Reshaping an antibody against an MftR C-terminal domain

The target was an MftR C-terminal domain-containing protein from Mycobacteriaceae, possibly a single domain of it. Its site combined a helical surface with an acidic loop, and the binder was an antibody Fv.

Target sequence: MDSTFRFLGADAAELLDEFLGRRHPDLRERVRRSGTVPASDAELIMVALSEELTNNLDEDWEPAGYGRTVSAVMAAFNRTRIAEWP

Starting design: VH: EVQLQQSGAELVKPGASVKLSCTASGFTYKGKQMHWVKQRPEQGLEWIGRINPSSGSTKYDPKFQGKATITADTSSNAAYLQLSSLTSEDTAVYFCARLLPDFDYWGQGTLVTVSS VL: DIVLTQSPASLAVSLGQRATISCRASESVSSLLINLLHWYQQKPGQPPKLLIYRASTLASGIPTRFSGSGSRTDFTLTINPVEADDVATYYCQQIRGGLRAFGGGTKLEIK

Co-folded model of the target and the binder:
Amino acid sequence: MDSTFRFLGADAAELLDEFLGRRHPDLRERVRRSGTVPASDAELIMVALSEELTNNLDEDWEPAGYGRTVSAVMAAFNRTRIAEWP
Amino acid sequence: EVQLQQSGAELVKPGASVKLSCTASGFTYKGKQMHWVKQRPEQGLEWIGRINPSSGSTKYDPKFQGKATITADTSSNAAYLQLSSLTSEDTAVYFCARLLPDFDYWGQGTLVTVSS
Amino acid sequence: DIVLTQSPASLAVSLGQRATISCRASESVSSLLINLLHWYQQKPGQPPKLLIYRASTLASGIPTRFSGSGSRTDFTLTINPVEADDVATYYCQQIRGGLRAFGGGTKLEIK
């Protein structure tokens, strides 16, 4: 998997990189150094995004505000992850 | 001291309607969803629906569309469940509840008995 | 409509032993690794009480002898060790699109 996340498009890739820098800096640094994202790190990124999403749900358990952005990035990231490691 | 106080038991005839109340104390009801749950004698729980009292927005389980109407009055900190065209299948305890992500509050339940 | 099937319908467990309760959904209740599946306890003559939310997270004030696991369609509530205070009926609940549905319940008794 491309460690620059270009497959997400520019805005989503920047958001994912900024999110990892805030919440998971060791993971971000490992991904940047290796130049590729192995399946195990892609799974950790999914878990991290899931945690962020759960903190941004409304009383109907639907994404709200920032949570809608996290949900969209997570869905796009997951499509590439599933395509790469079926 | 958050409490949900429900109205008293109802004995009603088939074909009638009934309106149950749930009054919140210890917090402002405004802006917080209220849920209604049915439990027939010695049976399981059935979610009826919920209301957001700030917007008046409601959602219902499809099985209760046309049977149940949920309303709220933020000035009295109350939510209401109206049941129409009552049959013996509507004989149950009806709970109101606040269902938050990590905790819940429930009323004591109101028994509705539909009897000819 | 997602149908939740709980098993067994009832079980009797000795004090100090493990109880295992199953909830199976007719369709996945998971979205993007979020399991919108909750567990409730209802003691006789009382309203229900939340035990576990999002399949595996304990609600406030719930003892760690309660645990939840599972994903997608298959979920488990475990009580270990069982205590006398655990005599109750246990319900799973799913949420999708702001709609909620309960399972049929599992009655736990002390043997």
């Amino acid at each position: 998997m491309d460690s620059t996340f270009r497959f997400l498009g520019a805005d989503a890739a920047e958001l994912l990189d900024e999110f990892l820098g805030r919440r998971h800096p060791d993971l971000r640094e490992r991904v940047r150094r290796s130049g590729t994202v192995p399946a195990s790190d892609a799974e950790l990124i999914m878990v991290a995004l899931s945690e962020e999403l759960t903190n941004n749900l409304d009383e109907d358990w639907e994404p709200a505000g920032y949570g809608r952005t996290v949900s969209a990035v997570m869905a796009a990231f997951n499509r590439t992850r599933i395509a790469e490691w079926p | 001291e958050v409490q949900l106080q429900q109205s008293g038991a109802e004995l009603v005839k088939p074909g009638a309607s009934v309106k149950l109340s749930c009054t919140a104390s210890g917090f402002t009801y405004k802006g917080k969803q209220m849920h209604w749950v049915k439990q027939r004698p010695e049976q399981g729980l059935e979610w009826i629906g919920r209301i957001n009292p700030s917007s008046g927005s409601t959602k219902y389980d499809p099985k209760f569309q046309g049977k149940a109407t949920i309303t709220a009055d933020t000035s009295s900190n109350a939510a209401y469940l109206q049941l129409s065209s009552l049959t013996s299948e509507d004989t149950a305890v009806y709970f109101c509840a606040r269902l938050l992500p990590d905790f819940d509050y429930w009323g004591q339940g109101t028994l509705v008995t539909v009897s000819s | 409509d997602i149908v939740l099937t709980q098993s067994p319908a009832s079980l009797a467990v000795s004090l100090g032993q493990r109880a295992t309760i199953s909830c199976r959904a007719s369709e996945s209740v998971s979205s993007l690794l979020i399991n919108l599946l909750h567990w409730y306890q209802q003691k006789p003559g009382q309203p229900p009480k939340l035990l576990i939310y999002r399949a595996s997270t304990l609600a406030s004030g719930i003892p760690t002898r309660f645990s939840g696991s599972g994903s997608r369609t298959d979920f488990t509530l475990t009580i270990n060790p069982v205590e006398a205070d655990d005599v109750a009926t246990y319900y799973c609940q799913q949420i999708r699109g702001g709609l909620r549905a309960f399972g049929g319940g599992t009655k736990l008794e002390i043997k």

Numbering runs sequentially along each chain. Antibody residues are marked heavy or light, and unmarked residues belong to the target. The structures and verdicts here all come from computation, with no affinity ever measured.

At the start, light CDR-L1 lay against the helical residues M46, V47, S50, L53, T54 and M74. Both chains surrounded W61 in the loop, while heavy R98 and heavy R50 formed salt bridges with E59 and D60, respectively. Each mutant was built from the best design so far, the incumbent, and compared with it.

Heavy K32->Y, in CDR-H1, was predicted to bind more weakly. The lysine had only grazed E59, but its positive charge may have suited the acidic loop better than a neutral ring. The mutant could not be placed reliably on the target, leaving its contacts unknown.

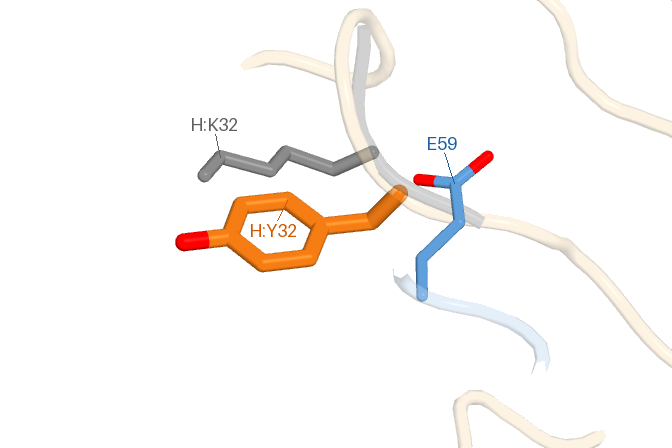
Heavy K32->Y beside E59, with the old side chain in gray, the new one in orange and the target in blue. In every panel, a dashed line is a polar contact in that particular model; only those that persist from model to model count as bonds in the text.

Heavy K59->H with heavy P101->W was expected to reduce affinity sharply. The CDR-H2 lysine had brushed D60, and the CDR-H3 proline had rested against W61. No dependable structure emerged. Losing charge near the acid or crowding W61 with another tryptophan could each have been responsible.

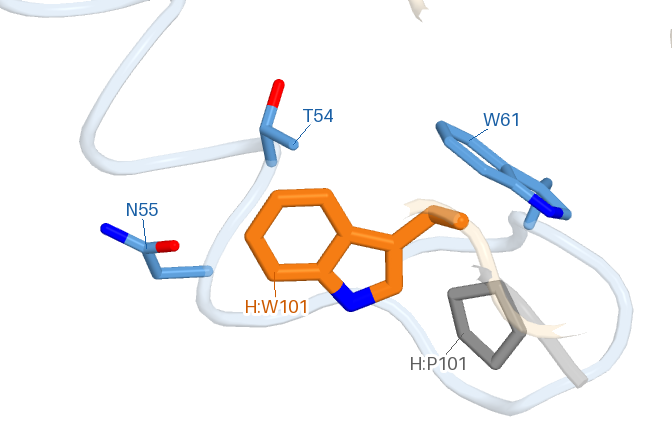
Heavy P101->W with T54, N55 and W61.

Light H38->T, in CDR-L1, gave weaker predicted binding. Histidine had packed against W61, and the shorter threonine probably could not replace that ring-to-ring contact, although the mutant's position was too uncertain to tell.

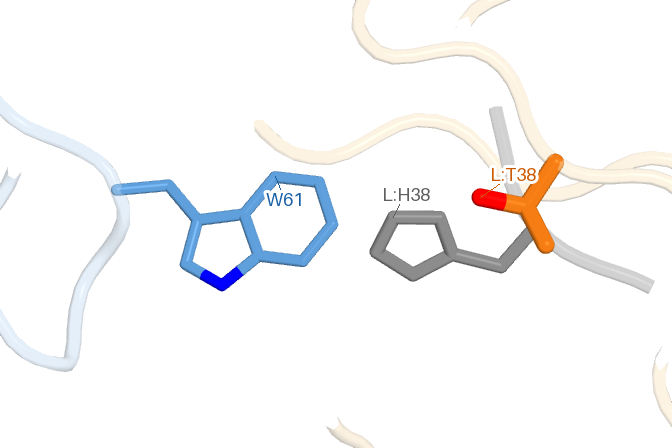
Light H38->T next to W61.

The pairing of light L33->G and light R100->V was predicted to bind more weakly. The CDR-L1 leucine had covered M46, V47 and S50, while the CDR-L3 arginine had lightly touched E59 and W61. Glycine offers no side chain for packing and valine no charge, but the mutations were not separated and the complex was poorly defined.

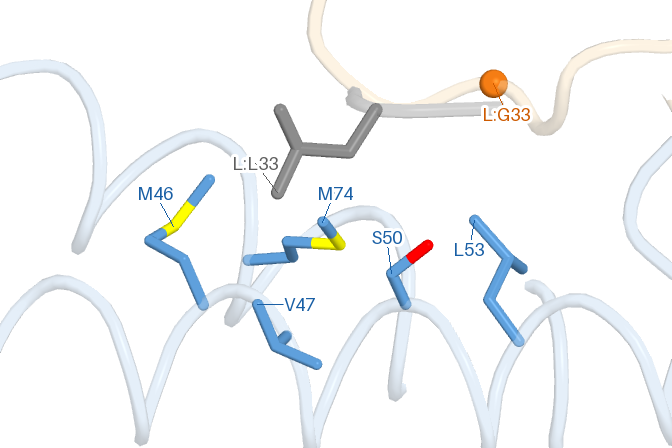
Light L33->G, laid onto the earlier design's pose, with M46, V47, S50, L53 and M74.

Light Y53->F with light G97->T was expected to reduce affinity. The framework tyrosine had sat at the fringe of W61, and the CDR-L3 glycine had made a backbone hydrogen bond to E62. Threonine may have restricted that backbone, though the missing tyrosine hydroxyl could also have mattered. Modelling gave no trustworthy arrangement to inspect.

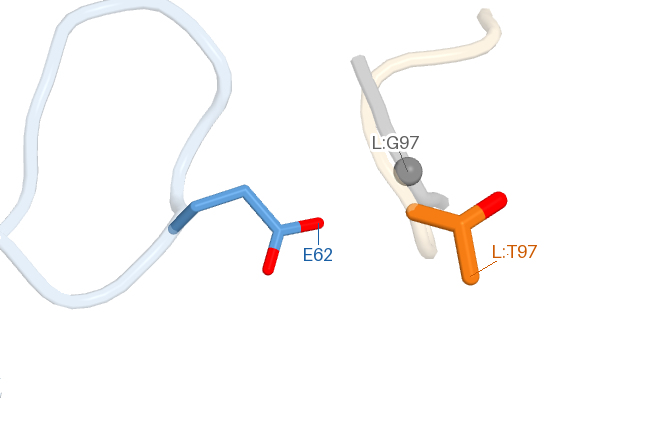
Light G97->T near E62.

For heavy Q33->I, in CDR-H1, the prediction was weaker binding. Glutamine had packed against E59, bonded to it through the backbone and hydrogen-bonded to D60. Isoleucine lacks the amide and branches close to the backbone. With no reliable pose, it was unclear which difference counted.

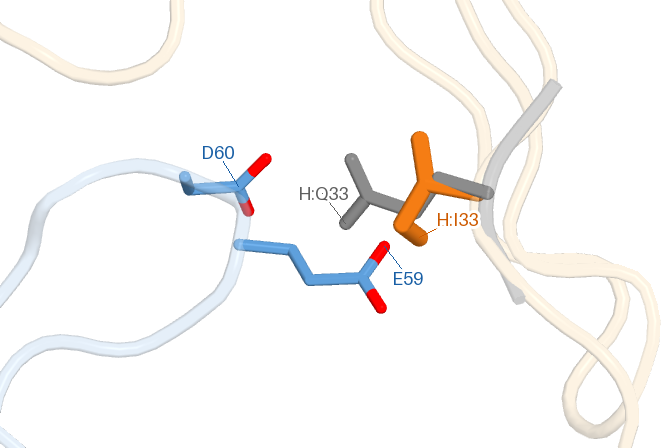
Heavy Q33->I, laid onto the earlier design's pose, beside E59 and D60.

Heavy R50->N together with light G98->S was predicted to bind far more weakly. The CDR-H2 arginine had formed a salt bridge with D60, which a short, neutral asparagine cannot do. That was a plausible cause, but the CDR-L3 glycine had also skirted D60 and E62, and the mutant's binding mode was unresolved.

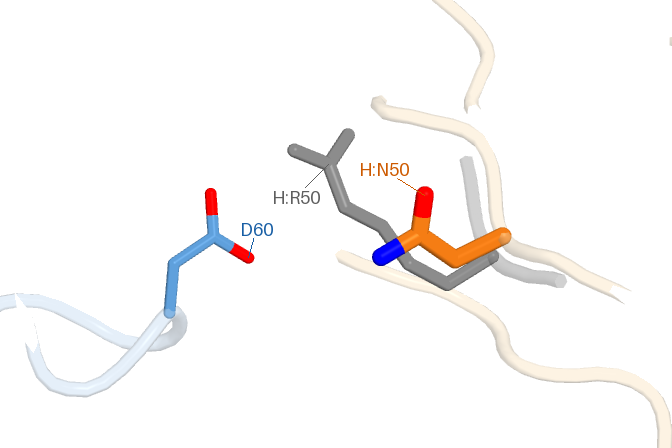
Heavy R50->N, laid onto the earlier design's pose, with D60.

A mutant combining heavy Y29->S, light S31->F and light L32->Q was predicted to bind more tightly, and it became the incumbent. In CDR-L1, light F31 packed against L53 and P63, where serine had made no lasting contact. Light Q32 kept the leucine's packing against L53 and M74 and added a backbone hydrogen bond to S50. Heavy position 29, in CDR-H1, had no stable contact before or after, and the salt bridge from heavy R98 to E59 disappeared. Wider coverage by CDR-L1 seemed the likeliest explanation, though no single mutation could be credited.

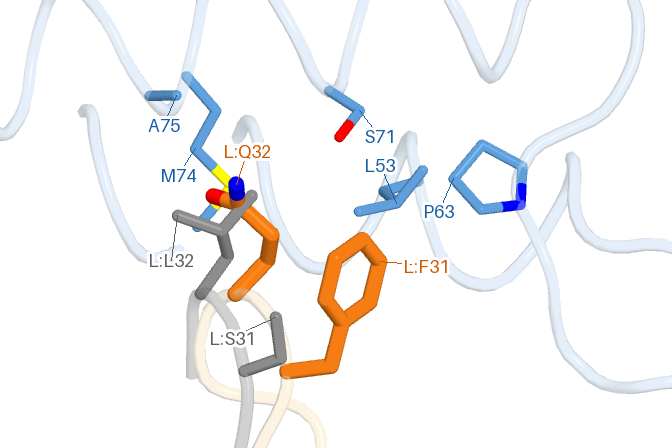
Light L32->Q and light S31->F among L53, P63, S71, M74 and A75.

Light Q32->Y with light H38->L was expected to reduce affinity greatly, and no convincing complex was found. Tyrosine may have been too bulky for the glutamine's place against S50, L53 and M74. Leucine, like threonine earlier, removed the histidine ring from beside W61, so either mutation could have contributed.

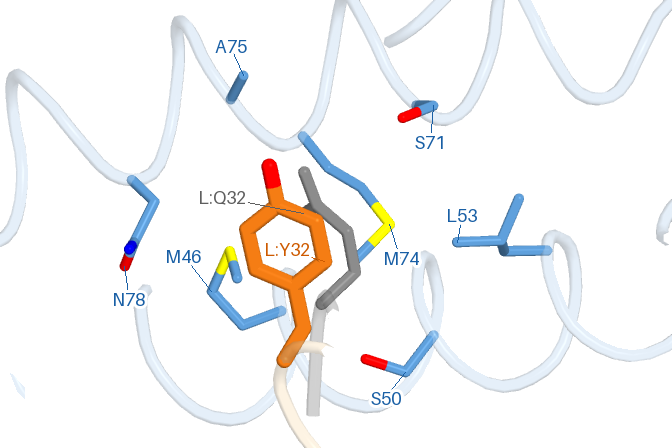
Light Q32->Y with nearby target residues including S50, L53, S71 and M74.

Heavy Q33->L was expected to enhance affinity and was carried forward. Leucine retained the backbone hydrogen bond and packing with E59 but gave up the hydrogen bond to D60, while light R100 gained one to the backbone of E59. The amide was evidently dispensable. Fitting against the carbon stem of the glutamate may have mattered more.

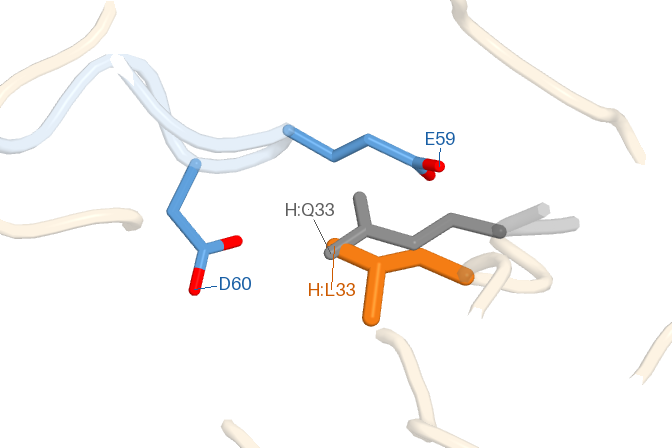
Heavy Q33->L beside E59 and D60.

Heavy L33->I was predicted to bind more weakly. Both residues packed against E59 and bonded to it through the backbone, so the contacts did not explain the difference. Isoleucine had now fallen short of both glutamine and leucine, hinting that a branch so near the backbone fitted poorly here.

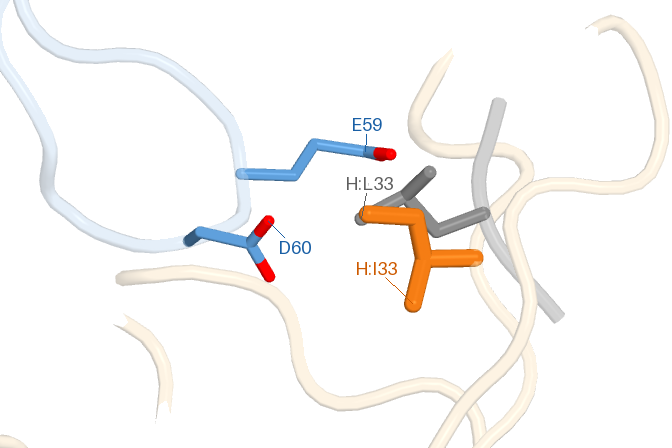
Heavy L33->I beside E59 and D60.

Combining heavy L33->I with light I34->V produced much weaker predicted binding. The incumbent had used heavy L33 against E59 and light I34, in CDR-L1, against L53 and T54, but the mutant had no well-defined placement. Since heavy L33->I alone had cost less, shortening light I34 probably added to the loss by loosening its packing on the helix.

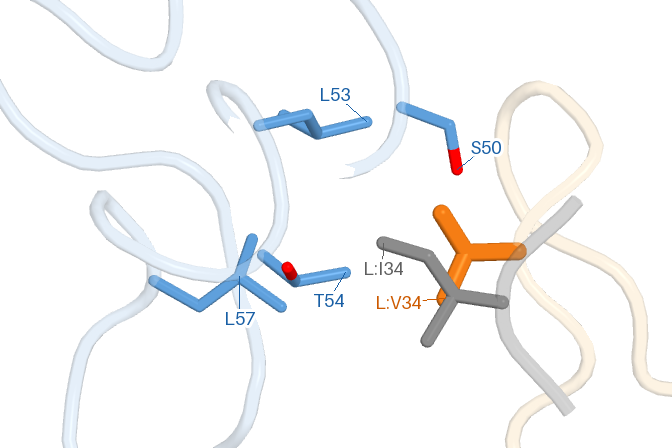
Light I34->V with S50, L53, T54 and L57.

Heavy S57->D with light I95->V was predicted to bind more tightly, making this mutant the incumbent. Heavy position 57, in CDR-H2, made no consistent target contact with either residue. In CDR-L3, valine packed against W61 as isoleucine had, and a backbone hydrogen bond from light G98 to E62 was lost. These contacts offered no clear reason for the gain, and neither mutation was tested alone.

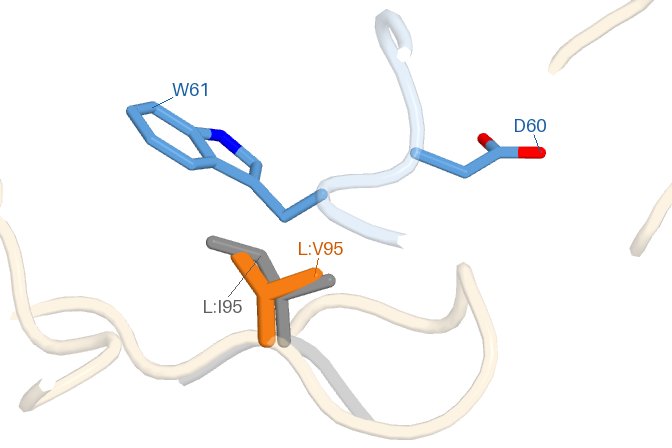
Light I95->V near D60 and W61.

Light I34->H was expected to reduce affinity by a wide margin. Isoleucine had packed against L53 and T54, whereas histidine held no lasting contact with the target. Hydrogen bonds appeared from light R54 to T54 and from the backbones of light G97 and light G98 to E62, yet apparently could not make up for the lost hydrophobic fit.

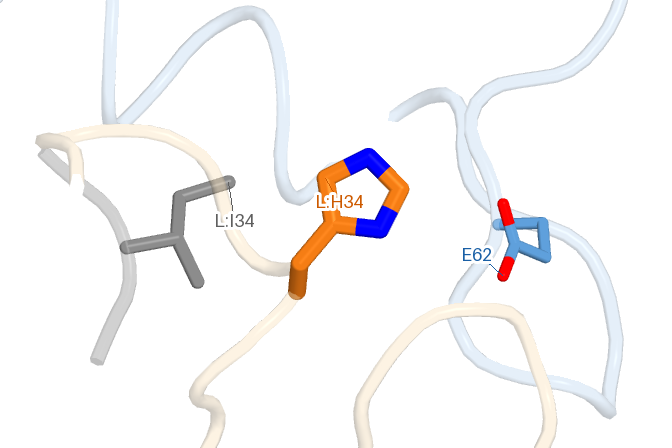
Light I34->H, with the old binder laid onto the new pose and E62 drawn.

Light S30->T, in CDR-L1, gave tighter predicted binding and was kept. Neither residue engaged the target consistently. The extra methyl group might have steadied the loop carrying light residues 31 to 34, but the contacts gave no evidence for that.

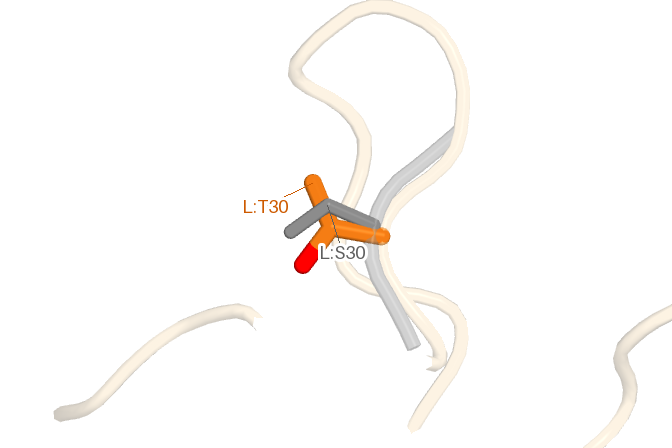
Light S30->T, with no target residue close enough to be drawn.

Light F31->W with light I34->N was predicted to bind far more weakly. The phenylalanine, by then touching only P63, gave way to a tryptophan that reached L53 too. Asparagine traded the isoleucine's packing against L53 and T54 for a hydrogen bond to S50. The histidine result pointed to that lost packing as the likelier cause, though the tryptophan's effect was not isolated.

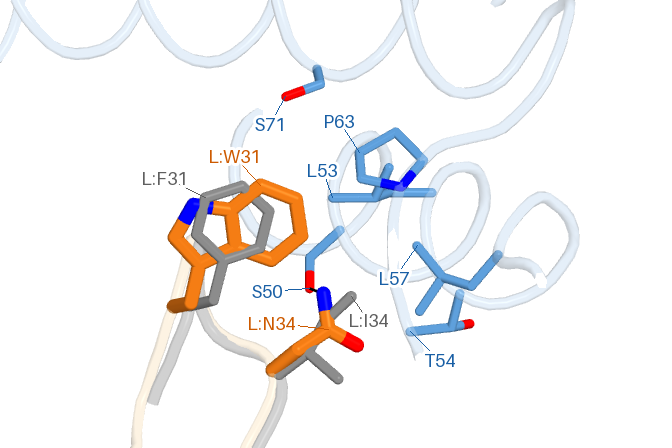
Light I34->N and light F31->W among S50, L53, T54, L57, P63 and S71.

Heavy L33->Y left predicted affinity essentially unchanged, so the incumbent stayed. Tyrosine preserved the backbone hydrogen bond and packing with E59 and also lay against D60. The position thus had room for a ring, consistent with isoleucine's trouble being shape rather than size.

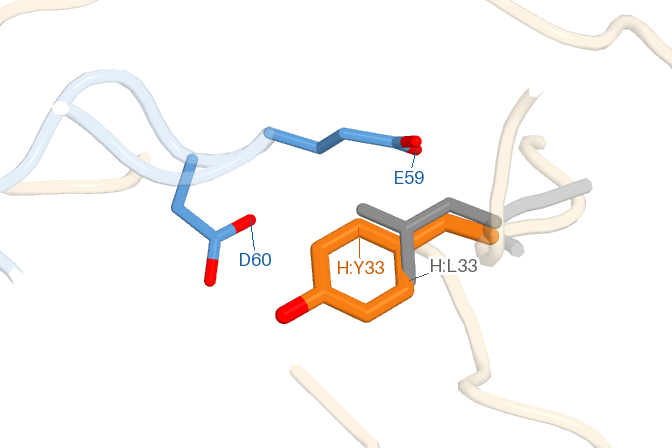
Heavy L33->Y beside E59 and D60.

The best design overall was the incumbent established by light S30->T. It also carried heavy Y29->S, heavy Q33->L, heavy S57->D, light S31->F, light L32->Q and light I95->V. It was predicted to bind far more tightly than the starting design, with a confidently modelled interface.

Final design: VH: EVQLQQSGAELVKPGASVKLSCTASGFTSKGKLMHWVKQRPEQGLEWIGRINPSSGDTKYDPKFQGKATITADTSSNAAYLQLSSLTSEDTAVYFCARLLPDFDYWGQGTLVTVSS VL: DIVLTQSPASLAVSLGQRATISCRASESVTFQLINLLHWYQQKPGQPPKLLIYRASTLASGIPTRFSGSGSRTDFTLTINPVEADDVATYYCQQVRGGLRAFGGGTKLEIK

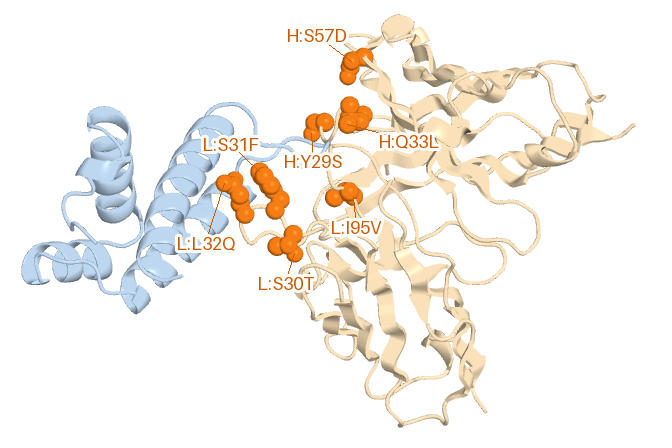
The final complex, with the target in pale blue, the binder in pale orange and side chains that differ from the start as orange spheres.

On the target's helices, the predictions favored close, largely hydrophobic packing from CDR-L1. Light I34 against L53 and T54 was the clearest preference, as every mutant with a smaller or more polar residue there fared much worse. Light L33 covered M46, V47, S50 and M74, and light F31 covered nearby P63. Light Q32 combined packing with hydrogen bonds to S50 and S71, although it and light F31 were only tested alongside other mutations.

Around W61, the favored design kept a cluster of heavy P101 and light L36, light H38, light R54 and light V95, with the histidine both packing and hydrogen-bonding. Along the acidic loop, it paired heavy R50 with D60 and heavy K59 with D60 and E62. Heavy K32 and light R100 hydrogen-bonded with E59, while heavy L100 and heavy L33 packed against it. Leucine or tyrosine suited heavy position 33 about equally.

The predictions argued against isoleucine at heavy 33, threonine at light 38 and trading the packing of light I34 for hydrogen bonds. More tentatively, since most such mutations came in pairs, they discouraged removing positive charges facing the acidic loop, adding bulk at heavy 101 or light 32, stripping the side chain from light 33, and replacing light G97 or light G98.